# Mutating a nanobody against a DUF86 domain-containing protein

The target, a DUF86 domain-containing protein from Pseudonocardiaceae: MKRSTFDRLNDILDAAERARRICPPDPAGMAEDTIQLSLTKLVEIIGEAANHVDAEVRAAHPGIPWRKIVGMRNHTVHNYVEVDLYTVWAVVAEELPRLVPQIKAILETLPDQD

The starting nanobody, numbered sequentially along its chain: QVQLQESGGGLVQPGGSLRLSCAASGLSSSVYLMSWYRQAPGKERELVATTSGSVNFTQYADSVKGRFTISRDNAKNTVSLQMNSLKPEDTAVYYCNLVEFDWFEKETYWGQGTQVTVSS

Predicted structure:
């Protein structure tokens, strides 16, 4: 059976929560390989889940930057240049906390939660 | 549109000091990096120092560590580079750079450059 938009939105929430717990307090912590790899993979997971959210649901919530989020599914840190690591850190530290409440609000509107 | 204006370059003797300044206008994001790059004649442009807009994140090229200090004034969107113990090899055009982030999308801006010459 095809995974539902409900399942995909929860995948986003789960990955975002794991990313928040791992995220270092500032970008210098991104120097550790385990943190780099984990956070990069978690943002890719979020992008992939967002790609599978129904187009109608995405269109109903245009305040969420779906195109940019979906684009994360193919992001690769090309080297360990500080700008690339800063990008991943900034998404996790600054963008994901703003995204999470919006995803939860979508979940509350879905008719198949019954 | 972001615009960057450098100032503070000039001619100085070896061992001297200069302070560069870069003022940013037209910022649309609070998530950005500001950096100084330099390019000497016949060489590639190289990163000298970088700092972020909102957190205590700084980095320096090995060749300037201990001699140069980057600092910022967020109220004025201004970044400064204090350059001490200057050497002839520090002679270059110094460029202010700003990268704004919107998720994984980046927009890069450059100043016009300011000449620093270290010569007897």
């Amino acid at each position: 059976m095809k995974r539902s938009t409900f399942d995909r939105l929860n995948d986003i929430l789960d990955a975002a929560e794991r990313a928040r717990r791992i995220c270092p307090p500032d970008p210098a912590g991104m120097a550790e390989d385990t943190i780099q790899l984990s956070l990069t993979k978690l943002v890719e997971i979020i992008g992939e889940a967002a790609n599978h959210v129904d187009a109608e649901v995405r269109a109903a919530h245009p305040g969420i930057p779906w195109r940019k989020i979906v684009g994360m599914r193919n992001h690769t840190v090309h080297n360990y240049v500080e700008v690339d690591l800063y990008t991943v850190w900034a998404v996790v530290a600054e963008e994901l906390p703003r995204l999470v409440p919006q995803i939860k609000a979508i979940l509350e509107t879905l008719p198949d939660q019954d | 549109q972001v615009q960057l204006q450098e100032s503070g370059g000039g001619l100085v003797q070896p061992g001297g000091s200069l302070r560069l300044s870069c003022a940013a206008s037209g910022l649309s994001s609070s998530v950005y990096l500001m950096s100084w790059y330099r390019q000497a004649p016949g060489k590639e442009r190289e990163l000298v120092a970088t700092t972020s807009g909102s957190v205590n994140f700084t980095q320096y090229a090995d060749s300037v560590k201990g001699r140069f200090t980057i600092s910022r004034d967020n109220a004025k969107n201004t970044v400064s580079l204090q350059m001490n113990s200057l050497k002839p090899e520090d002679t270059a055009v110094y460029y202010c750079n700003l990268v704004e982030f919107d998720w994984f999308e980046k927009e890069t801006y450059w100043g016009q450059g300011t000449q620093v010459t270290v010569s007897s």

Structures and effects on binding are computed rather than measured, and each ranking reflects how a structure prediction judges the interface.

## Tyr32Val + Asp102Glu + Trp103Met

Tyr32, in the nanobody's CDR1, grazes target Tyr86. In CDR3, Asp102 forms a salt bridge with target Lys68 while lying near the like-charged Glu95, and Trp103 rests against target Pro65, Lys68, Ile69, Met72, Val91, Glu95 and Leu96.

The candidate ranks far worse than the starting design, and no reliable pose emerges. A slender methionine probably cannot fill the space of an indole ring, although the other mutations may contribute.

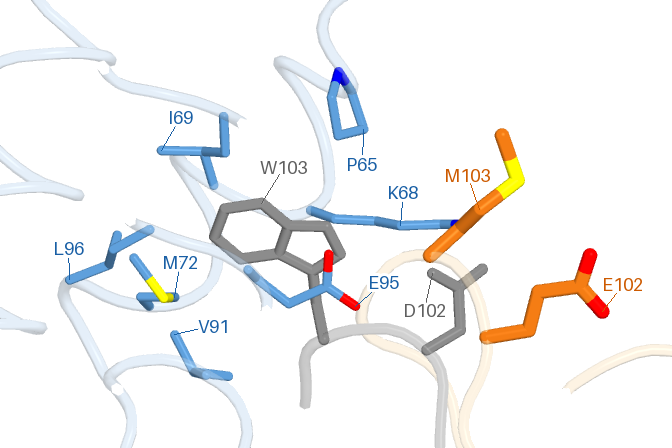
Trp103Met and Asp102Glu, laid onto the earlier pose near target Lys68, Met72 and Glu95, with old side chains gray, new ones orange and target residues blue. Throughout, dashed lines are the polar contacts of just the one model drawn; the text goes by what most predictions agree on, which may be fewer bonds.

## Leu33Val + Phe57Leu + Trp103His

Leu33 of CDR1 lies against target Tyr86, Phe57 of CDR2 covers target Pro27, and Trp103 occupies its largely hydrophobic pocket.

This combination also ranks far worse, so the starting design stays. The nanobody cannot be placed with confidence. Every replacement is smaller, and the polar histidine seems a poor match for target Ile69, Met72 and Val91.

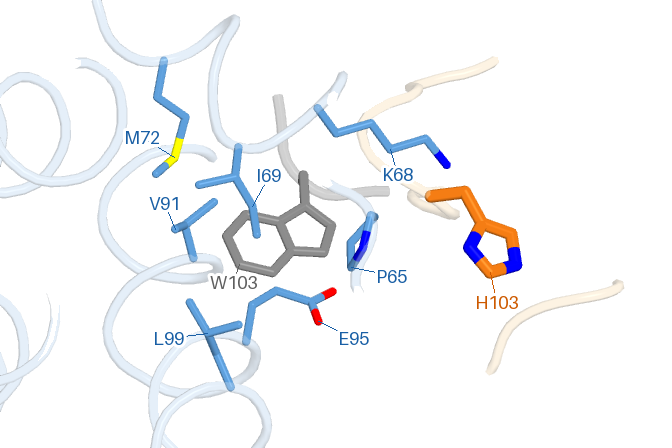
Trp103His, laid onto the earlier pose among target Pro65, Ile69, Met72 and Val91.

## Leu33Ile + Ser54Asn + Val55Ile + Asp102Ser

Leu33 meets target Tyr86, and Asp102 pairs with target Lys68. In CDR2, Ser54 brushes target Tyr86 and Glu94, while Val55 sits against target Pro27 and Trp89.

The result ranks worse and is set aside. Ile33 has no lasting contact, Asn54 only skims target Tyr86, and Ile55 keeps target Pro27 but loses Trp89. Ser102 reduces the salt bridge to a hydrogen bond. These small losses plausibly add up.

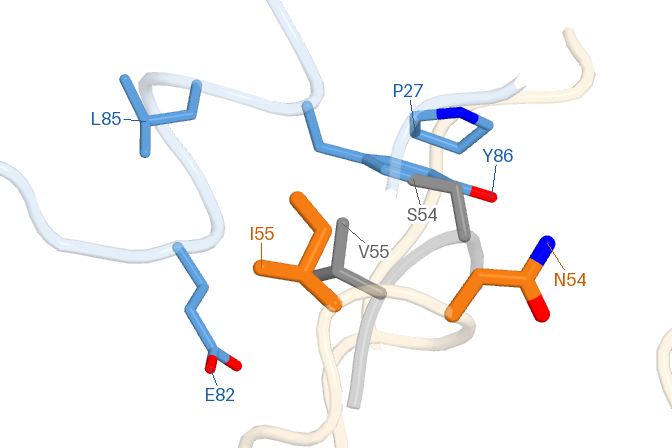
Val55Ile and Ser54Asn near target Pro27, Leu85 and Tyr86, with the old binder laid onto the new pose.

## Ser54Thr + Phe57Tyr + Phe101Tyr

Each mutation adds a small group. Ser54 lies at the fringe of target Tyr86 and Glu94, Phe57 rests on target Pro27, and Phe101 of CDR3 contacts target Val83, Tyr86 and Thr87.

The candidate ranks better and becomes the best design so far. Thr54 hydrogen-bonds to target Glu94, and Tyr57 extends to target Ala28. Tyr101 holds target Tyr86 and Thr87 but gives up Val83. A new polar link with both rings preserved may explain the gain, though no mutation can be credited alone.

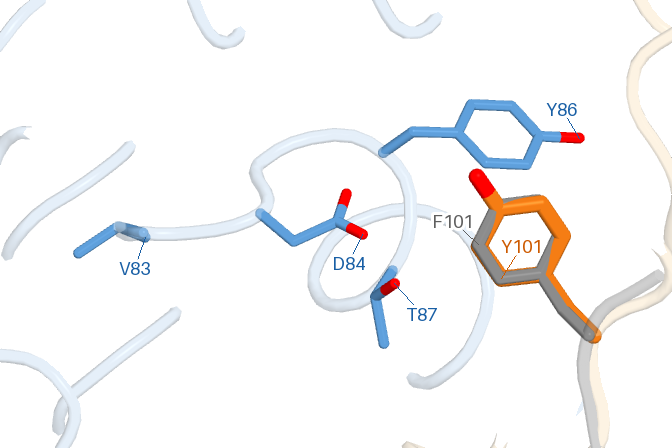
Phe101Tyr beside target Val83, Asp84, Tyr86 and Thr87.

## Ser30Asn + Leu33Phe + Tyr57Asn + Tyr101Leu

Ser30 of CDR1 just reaches target Arg98, and Leu33 touches target Tyr86. Tyr57 covers target Pro27 and Ala28, and Tyr101 covers target Tyr86 and Thr87.

Against the best design so far, this one ranks far worse. Asn30 and Asn57 make no stable contact, and although Phe33 and Leu101 both meet target Tyr86, Leu101 loses Thr87. Removing the broad tyrosine faces is the likeliest cost.

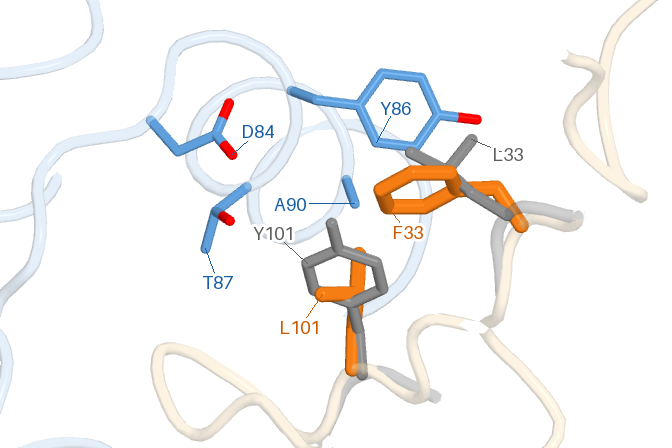
Tyr101Leu and Leu33Phe near target Tyr86, Thr87 and Ala90.

## Tyr101Lys

This lone mutation replaces the ring lying on target Tyr86 and Thr87 with a flexible, positively charged chain.

It ranks far worse, leaving no dependable pose. Here the effect belongs to one position. Lysine presumably lacks the flat surface this patch favors, and the nearby target Asp84 evidently offers too little compensation.

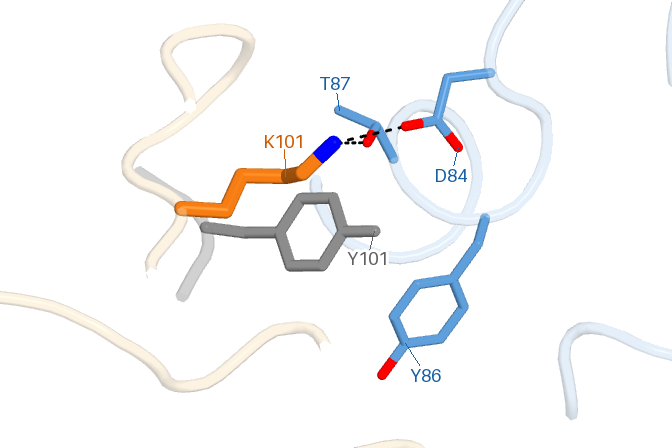
Tyr101Lys near target Asp84, Tyr86 and Thr87.

## Asn56Ser + Tyr57Arg + Phe104Tyr

Asn56 of CDR2 grazes target Asp26, next to Tyr57 on target Pro27 and Ala28. Phe104 of CDR3 nestles among target Val43, Met72, Thr87, Val88 and Val91.

The ranking is far worse, and the mutations are dropped. Ser56 loses contact, and Arg57 retains only target Ala28. Tyr104 keeps its neighbors and adds target His75. Uncovering the target's proline may be costly, as may placing a hydroxyl among mostly nonpolar groups.

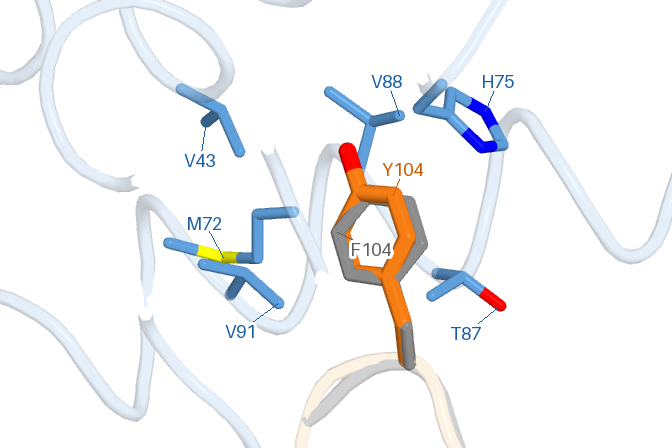
Phe104Tyr among target Val43, Met72, His75, Val88 and Val91.

## Val31Ile

In the best design so far, Val31 of CDR1 leans on target Glu94. Isoleucine lengthens it by one carbon.

This candidate ranks better and is carried forward. Ile31 reaches both Glu94 and Glu95 of the target. The added carbon probably fills a small gap, since even charged residues offer nonpolar stems to pack against.

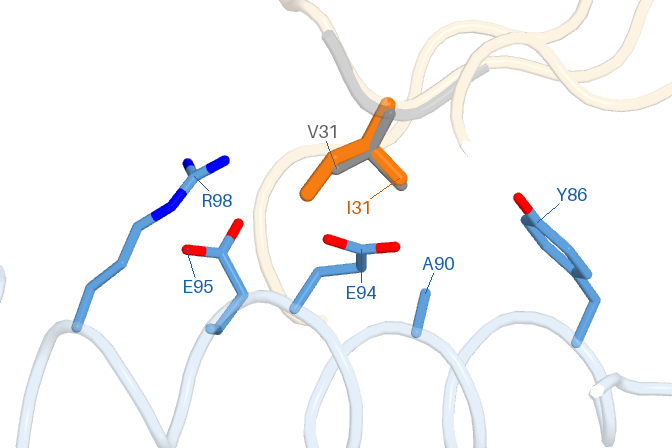
Val31Ile beside target Ala90, Glu94, Glu95 and Arg98.

## Ser28Thr + Ser30Asp + Leu33Arg + Ser52Met

In CDR1, Ser28 has no persistent partner, Ser30 skims target Arg98 and Leu33 rests on target Tyr86. Ser52 of CDR2 hydrogen-bonds to that same tyrosine.

Together the mutations rank better, and all are kept. Asp30 forms a salt bridge with target Arg98, Arg33 maintains the packing on target Tyr86, and Met52 reaches target Trp89. Thr28 stays off the interface. Elsewhere, the nanobody's Tyr57 gains contact with target Asp26 and Tyr86, hydrogen-bonding to the latter, while Phe104 loses target Val88. Charge pairing and fuller packing are both plausible contributors.

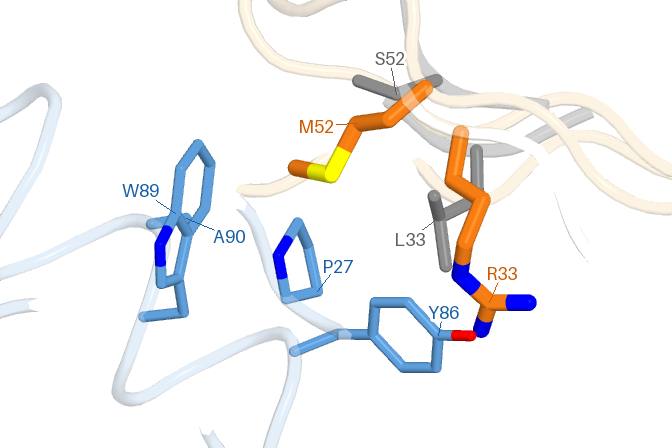
Ser52Met and Leu33Arg near target Pro27, Tyr86 and Trp89.

## Gly53Ser + Phe104Gly + Thr108Asn

Neither Gly53 in CDR2 nor Thr108 in CDR3 contacts the target consistently. Phe104 lies against target Val43, Met72, His75, Thr87 and Val91.

The candidate ranks better and takes over as the best design so far. Gly104 makes only glancing contacts, and Ser53 and Asn108 make no steady ones, so the mutated residues' contacts do not explain the gain. Other nanobody residues shift, however. Trp103 adds a backbone hydrogen bond to target Glu95, Ile31 reaches target Arg98, and Glu105 leaves target Arg67 and Lys68 for His75. Glycine may let CDR3 settle more favorably, but it is not tested alone.

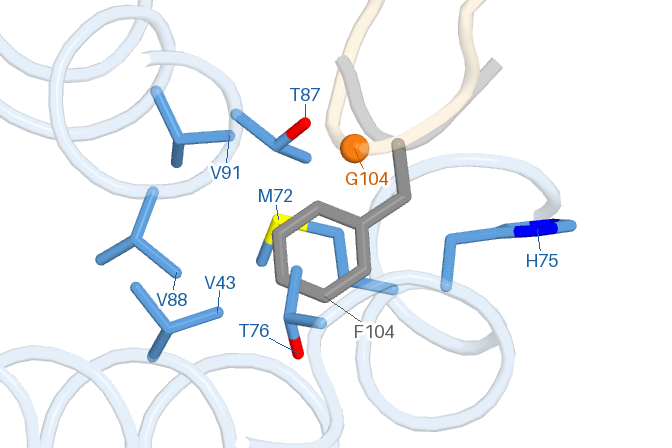
Phe104Gly near target Met72, His75, Thr76, Thr87 and Val91.

## Tyr57Trp + Tyr101Phe + Lys106Arg

Tyr57 now spans target Asp26, Pro27, Ala28 and Tyr86, with a hydrogen bond to the last. Tyr101 lies on target Tyr86, Thr87 and Ala90, and Lys106 of CDR3 forms a salt bridge with target Asp84.

Conservative as they are, these mutations rank worse and are not retained. Trp57 keeps the packing but hydrogen-bonds to target Asp26 instead. Phe101 keeps its contacts, Arg106 preserves the salt bridge and adds target Val83, and Met52 gains target Pro27. The contacts explain little, though the lost hydrogen bond to target Tyr86 may matter.

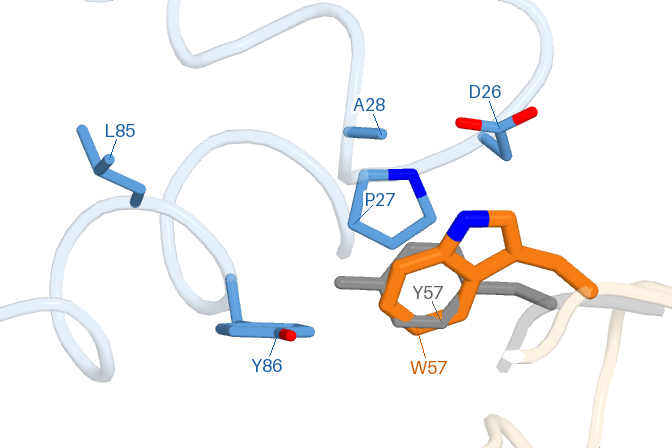
Tyr57Trp beside target Asp26, Pro27, Ala28 and Tyr86.

## Asp30Glu + Ile31Val + Tyr57Phe + Tyr101Lys

Asp30 pairs with target Arg98, and Ile31 contacts target Glu94, Glu95 and Arg98. Tyr57 and Tyr101 both meet target Tyr86.

This candidate ranks far worse, with no trustworthy pose. Lys101 alone had that effect earlier and could suffice here. Val31 also reverses a favorable mutation, so little can be inferred about Glu30 or Phe57.

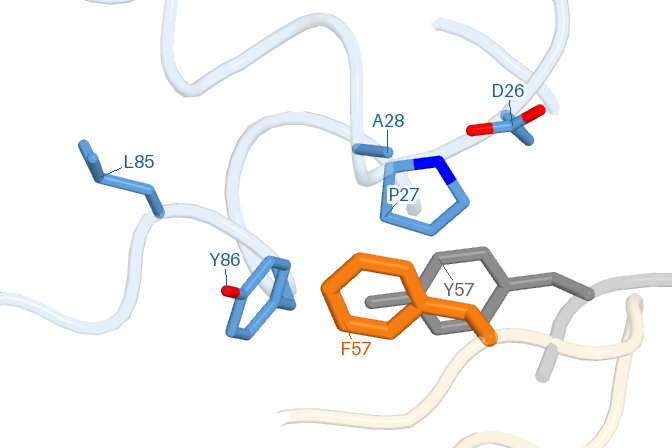
Tyr57Phe near target Asp26, Pro27, Ala28 and Tyr86.

## Thr50Tyr + Val55Thr + Tyr57Val + Gln59Glu

These mutations all fall in CDR2. Thr50 brushes target Tyr86, Val55 rests on target Trp89, and both Tyr57 and Gln59 hydrogen-bond to target Tyr86.

The set ranks far worse and is discarded. Tyr50 does pack against target Tyr86, but Val57 retains only target Asp26 and Pro27, Glu59 disengages, and Thr55 merely skims target Trp89 and Glu94. An added ring apparently cannot replace the lost hydrogen bonds and nonpolar contact.

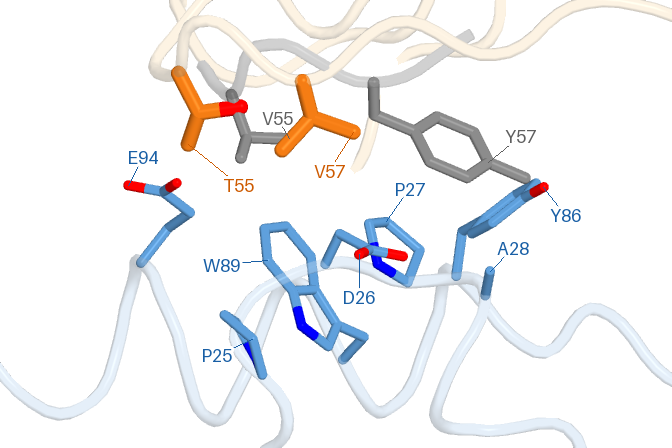
Tyr57Val and Val55Thr near target Asp26, Pro27, Tyr86 and Trp89.

## Thr54Val + Tyr101Ser + Glu105Met

Thr54 hydrogen-bonds to target Glu94, Tyr101 covers target Tyr86, Thr87 and Ala90, and Glu105 of CDR3 lies against target His75.

The best design so far stands, as this one ranks far worse. Val54 still touches target Glu94 but lacks a hydroxyl to bond with it, and Ser101 hardly reaches the target. Met105 stays on target His75, while the nanobody's Arg33 gains a salt bridge with target Asp84. The missing ring and hydrogen bond probably outweigh that addition.

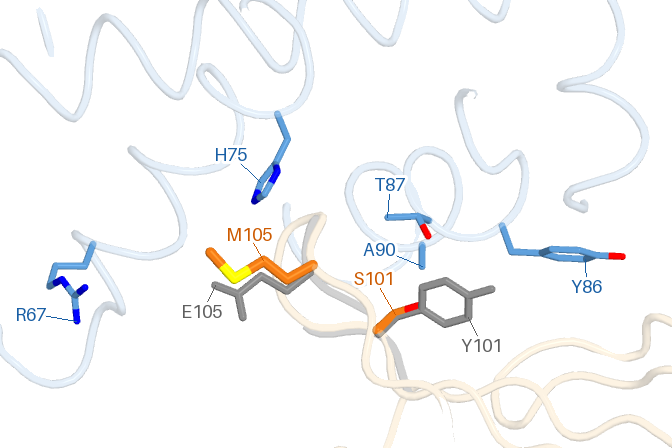
Tyr101Ser and Glu105Met near target His75, Tyr86, Thr87 and Ala90.

## Thr54Asp + Val55Ile + Asp102Thr + Gly104Asn

Thr54 bonds to target Glu94, Val55 contacts target Trp89, and Asp102 pairs with target Lys68. Gly104 passes lightly over target His75, Thr76, Thr87 and Val91.

Again the ranking is far worse, and the pose is unresolved. Asp54 would face a like charge, Thr102 cannot form a salt bridge, and Asn104 may restrict the loop. Any of these could be responsible.

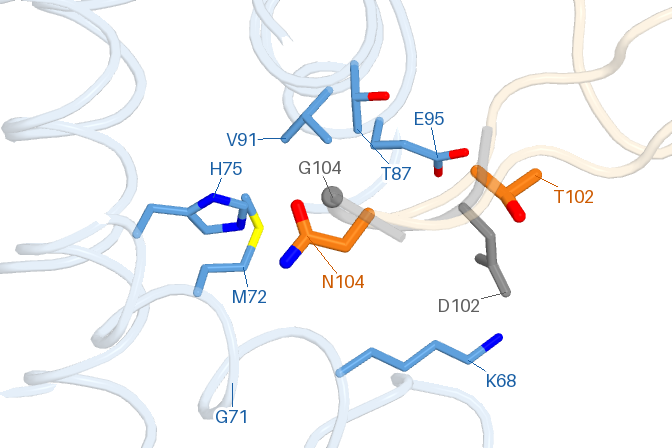
Gly104Asn and Asp102Thr near target Lys68, Met72, His75 and Glu95.

## Tyr57Trp + Tyr101Met + Asp102Ile

Tyr57 and Tyr101 both pack against target Tyr86, while Asp102 offers its charge to target Lys68.

The combination ranks far worse and goes no further. Trp57 loses target Ala28 and the hydrogen bond to Tyr86, Met101 keeps only target Ala90, and Ile102 touches target Lys68 without pairing. The nanobody's Glu105 takes over that salt bridge, and Met52 shifts from target Tyr86 to Pro27. A looser hold on the target's tyrosine is a likely cause.

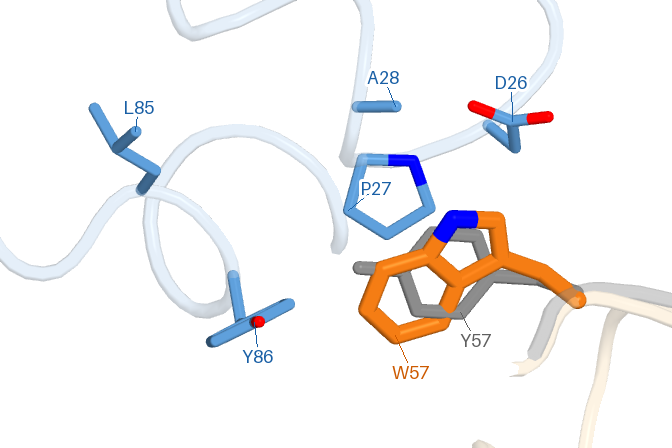
Tyr57Trp near target Asp26, Pro27, Leu85 and Tyr86.

## Ile31Phe + Tyr57Trp + Trp103Phe

Ile31 lies along target Glu94, Glu95 and Arg98, and Tyr57 bonds to target Tyr86. Trp103 fills its pocket, hydrogen-bonding to target Glu95 through both backbone and side chain.

This candidate ranks far worse. Phe31 turns toward target Trp89 and Ala90, keeping only Glu94 of its former partners, and Trp57 again lacks the bond to target Tyr86. Phe103 keeps the backbone bond but loses the side-chain one, along with target Val91 and Leu96. Glu105 gains contact with target Lys68. Aromatic character alone seems insufficient without the matching shape and hydrogen-bonding groups.

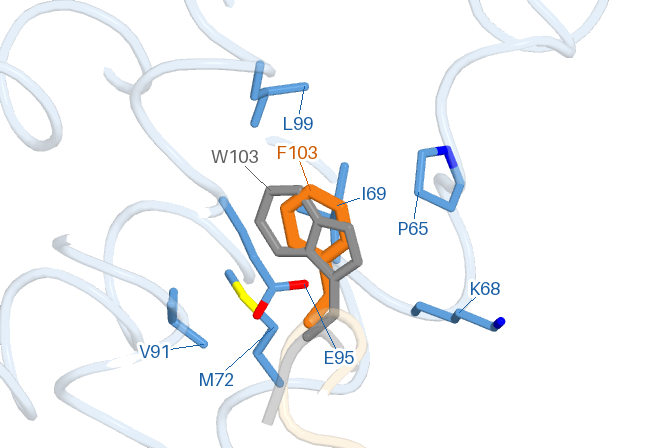
Trp103Phe among target Pro65, Ile69, Met72, Val91 and Glu95.

## What the target wants from a binder

The best design overall comes from the Gly53Ser + Phe104Gly + Thr108Asn candidate. It also carries Ser28Thr, Ser30Asp, Val31Ile, Leu33Arg, Ser52Met, Ser54Thr, Phe57Tyr and Phe101Tyr, and it ranks far better than the start, with a confidently predicted interface.

Its sequence: QVQLQESGGGLVQPGGSLRLSCAASGLTSDIYRMSWYRQAPGKERELVATTMSTVNYTQYADSVKGRFTISRDNAKNTVSLQMNSLKPEDTAVYYCNLVEYDWGEKENYWGQGTQVTVSS

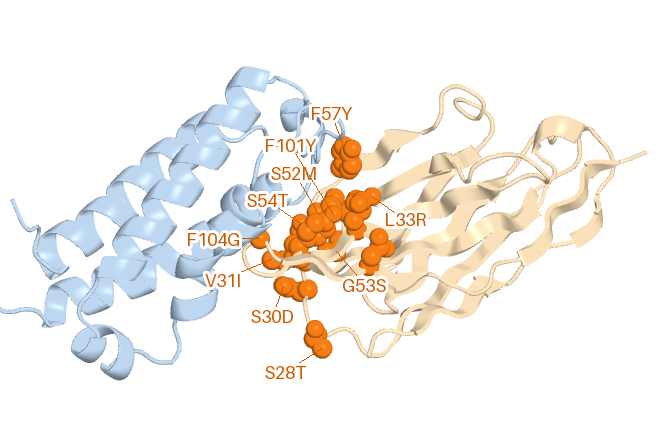
The whole final complex, with the target pale blue, the binder pale orange and side chains that differ from the start as orange spheres.

The predictions favor tryptophan at nanobody position 103, filling the helical pocket around target Ile69, Met72, Val91 and Leu96 and hydrogen-bonding to Glu95. They also favor surrounding target Tyr86, with the nanobody's Tyr57 and Tyr101 supplying rings, Arg33 and Met52 adding packing, and Tyr57 and Gln59 forming hydrogen bonds. Nonpolar side chains at 52 and 55 suit target Trp89, and isoleucine at 31 fits along target Glu94 and Glu95.

Polar partners complete the modelled interface. The nanobody's Asp30, Asp102 and Lys106 pair with target Arg98, Lys68 and Asp84, respectively, and Thr54 offers a hydroxyl to target Glu94. Position 104 needs no large side chain, despite phenylalanine's extensive contacts there.

The predictions argue against smaller residues at 103, nonaromatic ones at 101, replacing Tyr57, and removing the hydroxyl at 54 or the charge at 102. Only the benefit of Val31Ile and the cost of Tyr101Lys are shown in isolation, and the other preferences are inferred from combined mutations.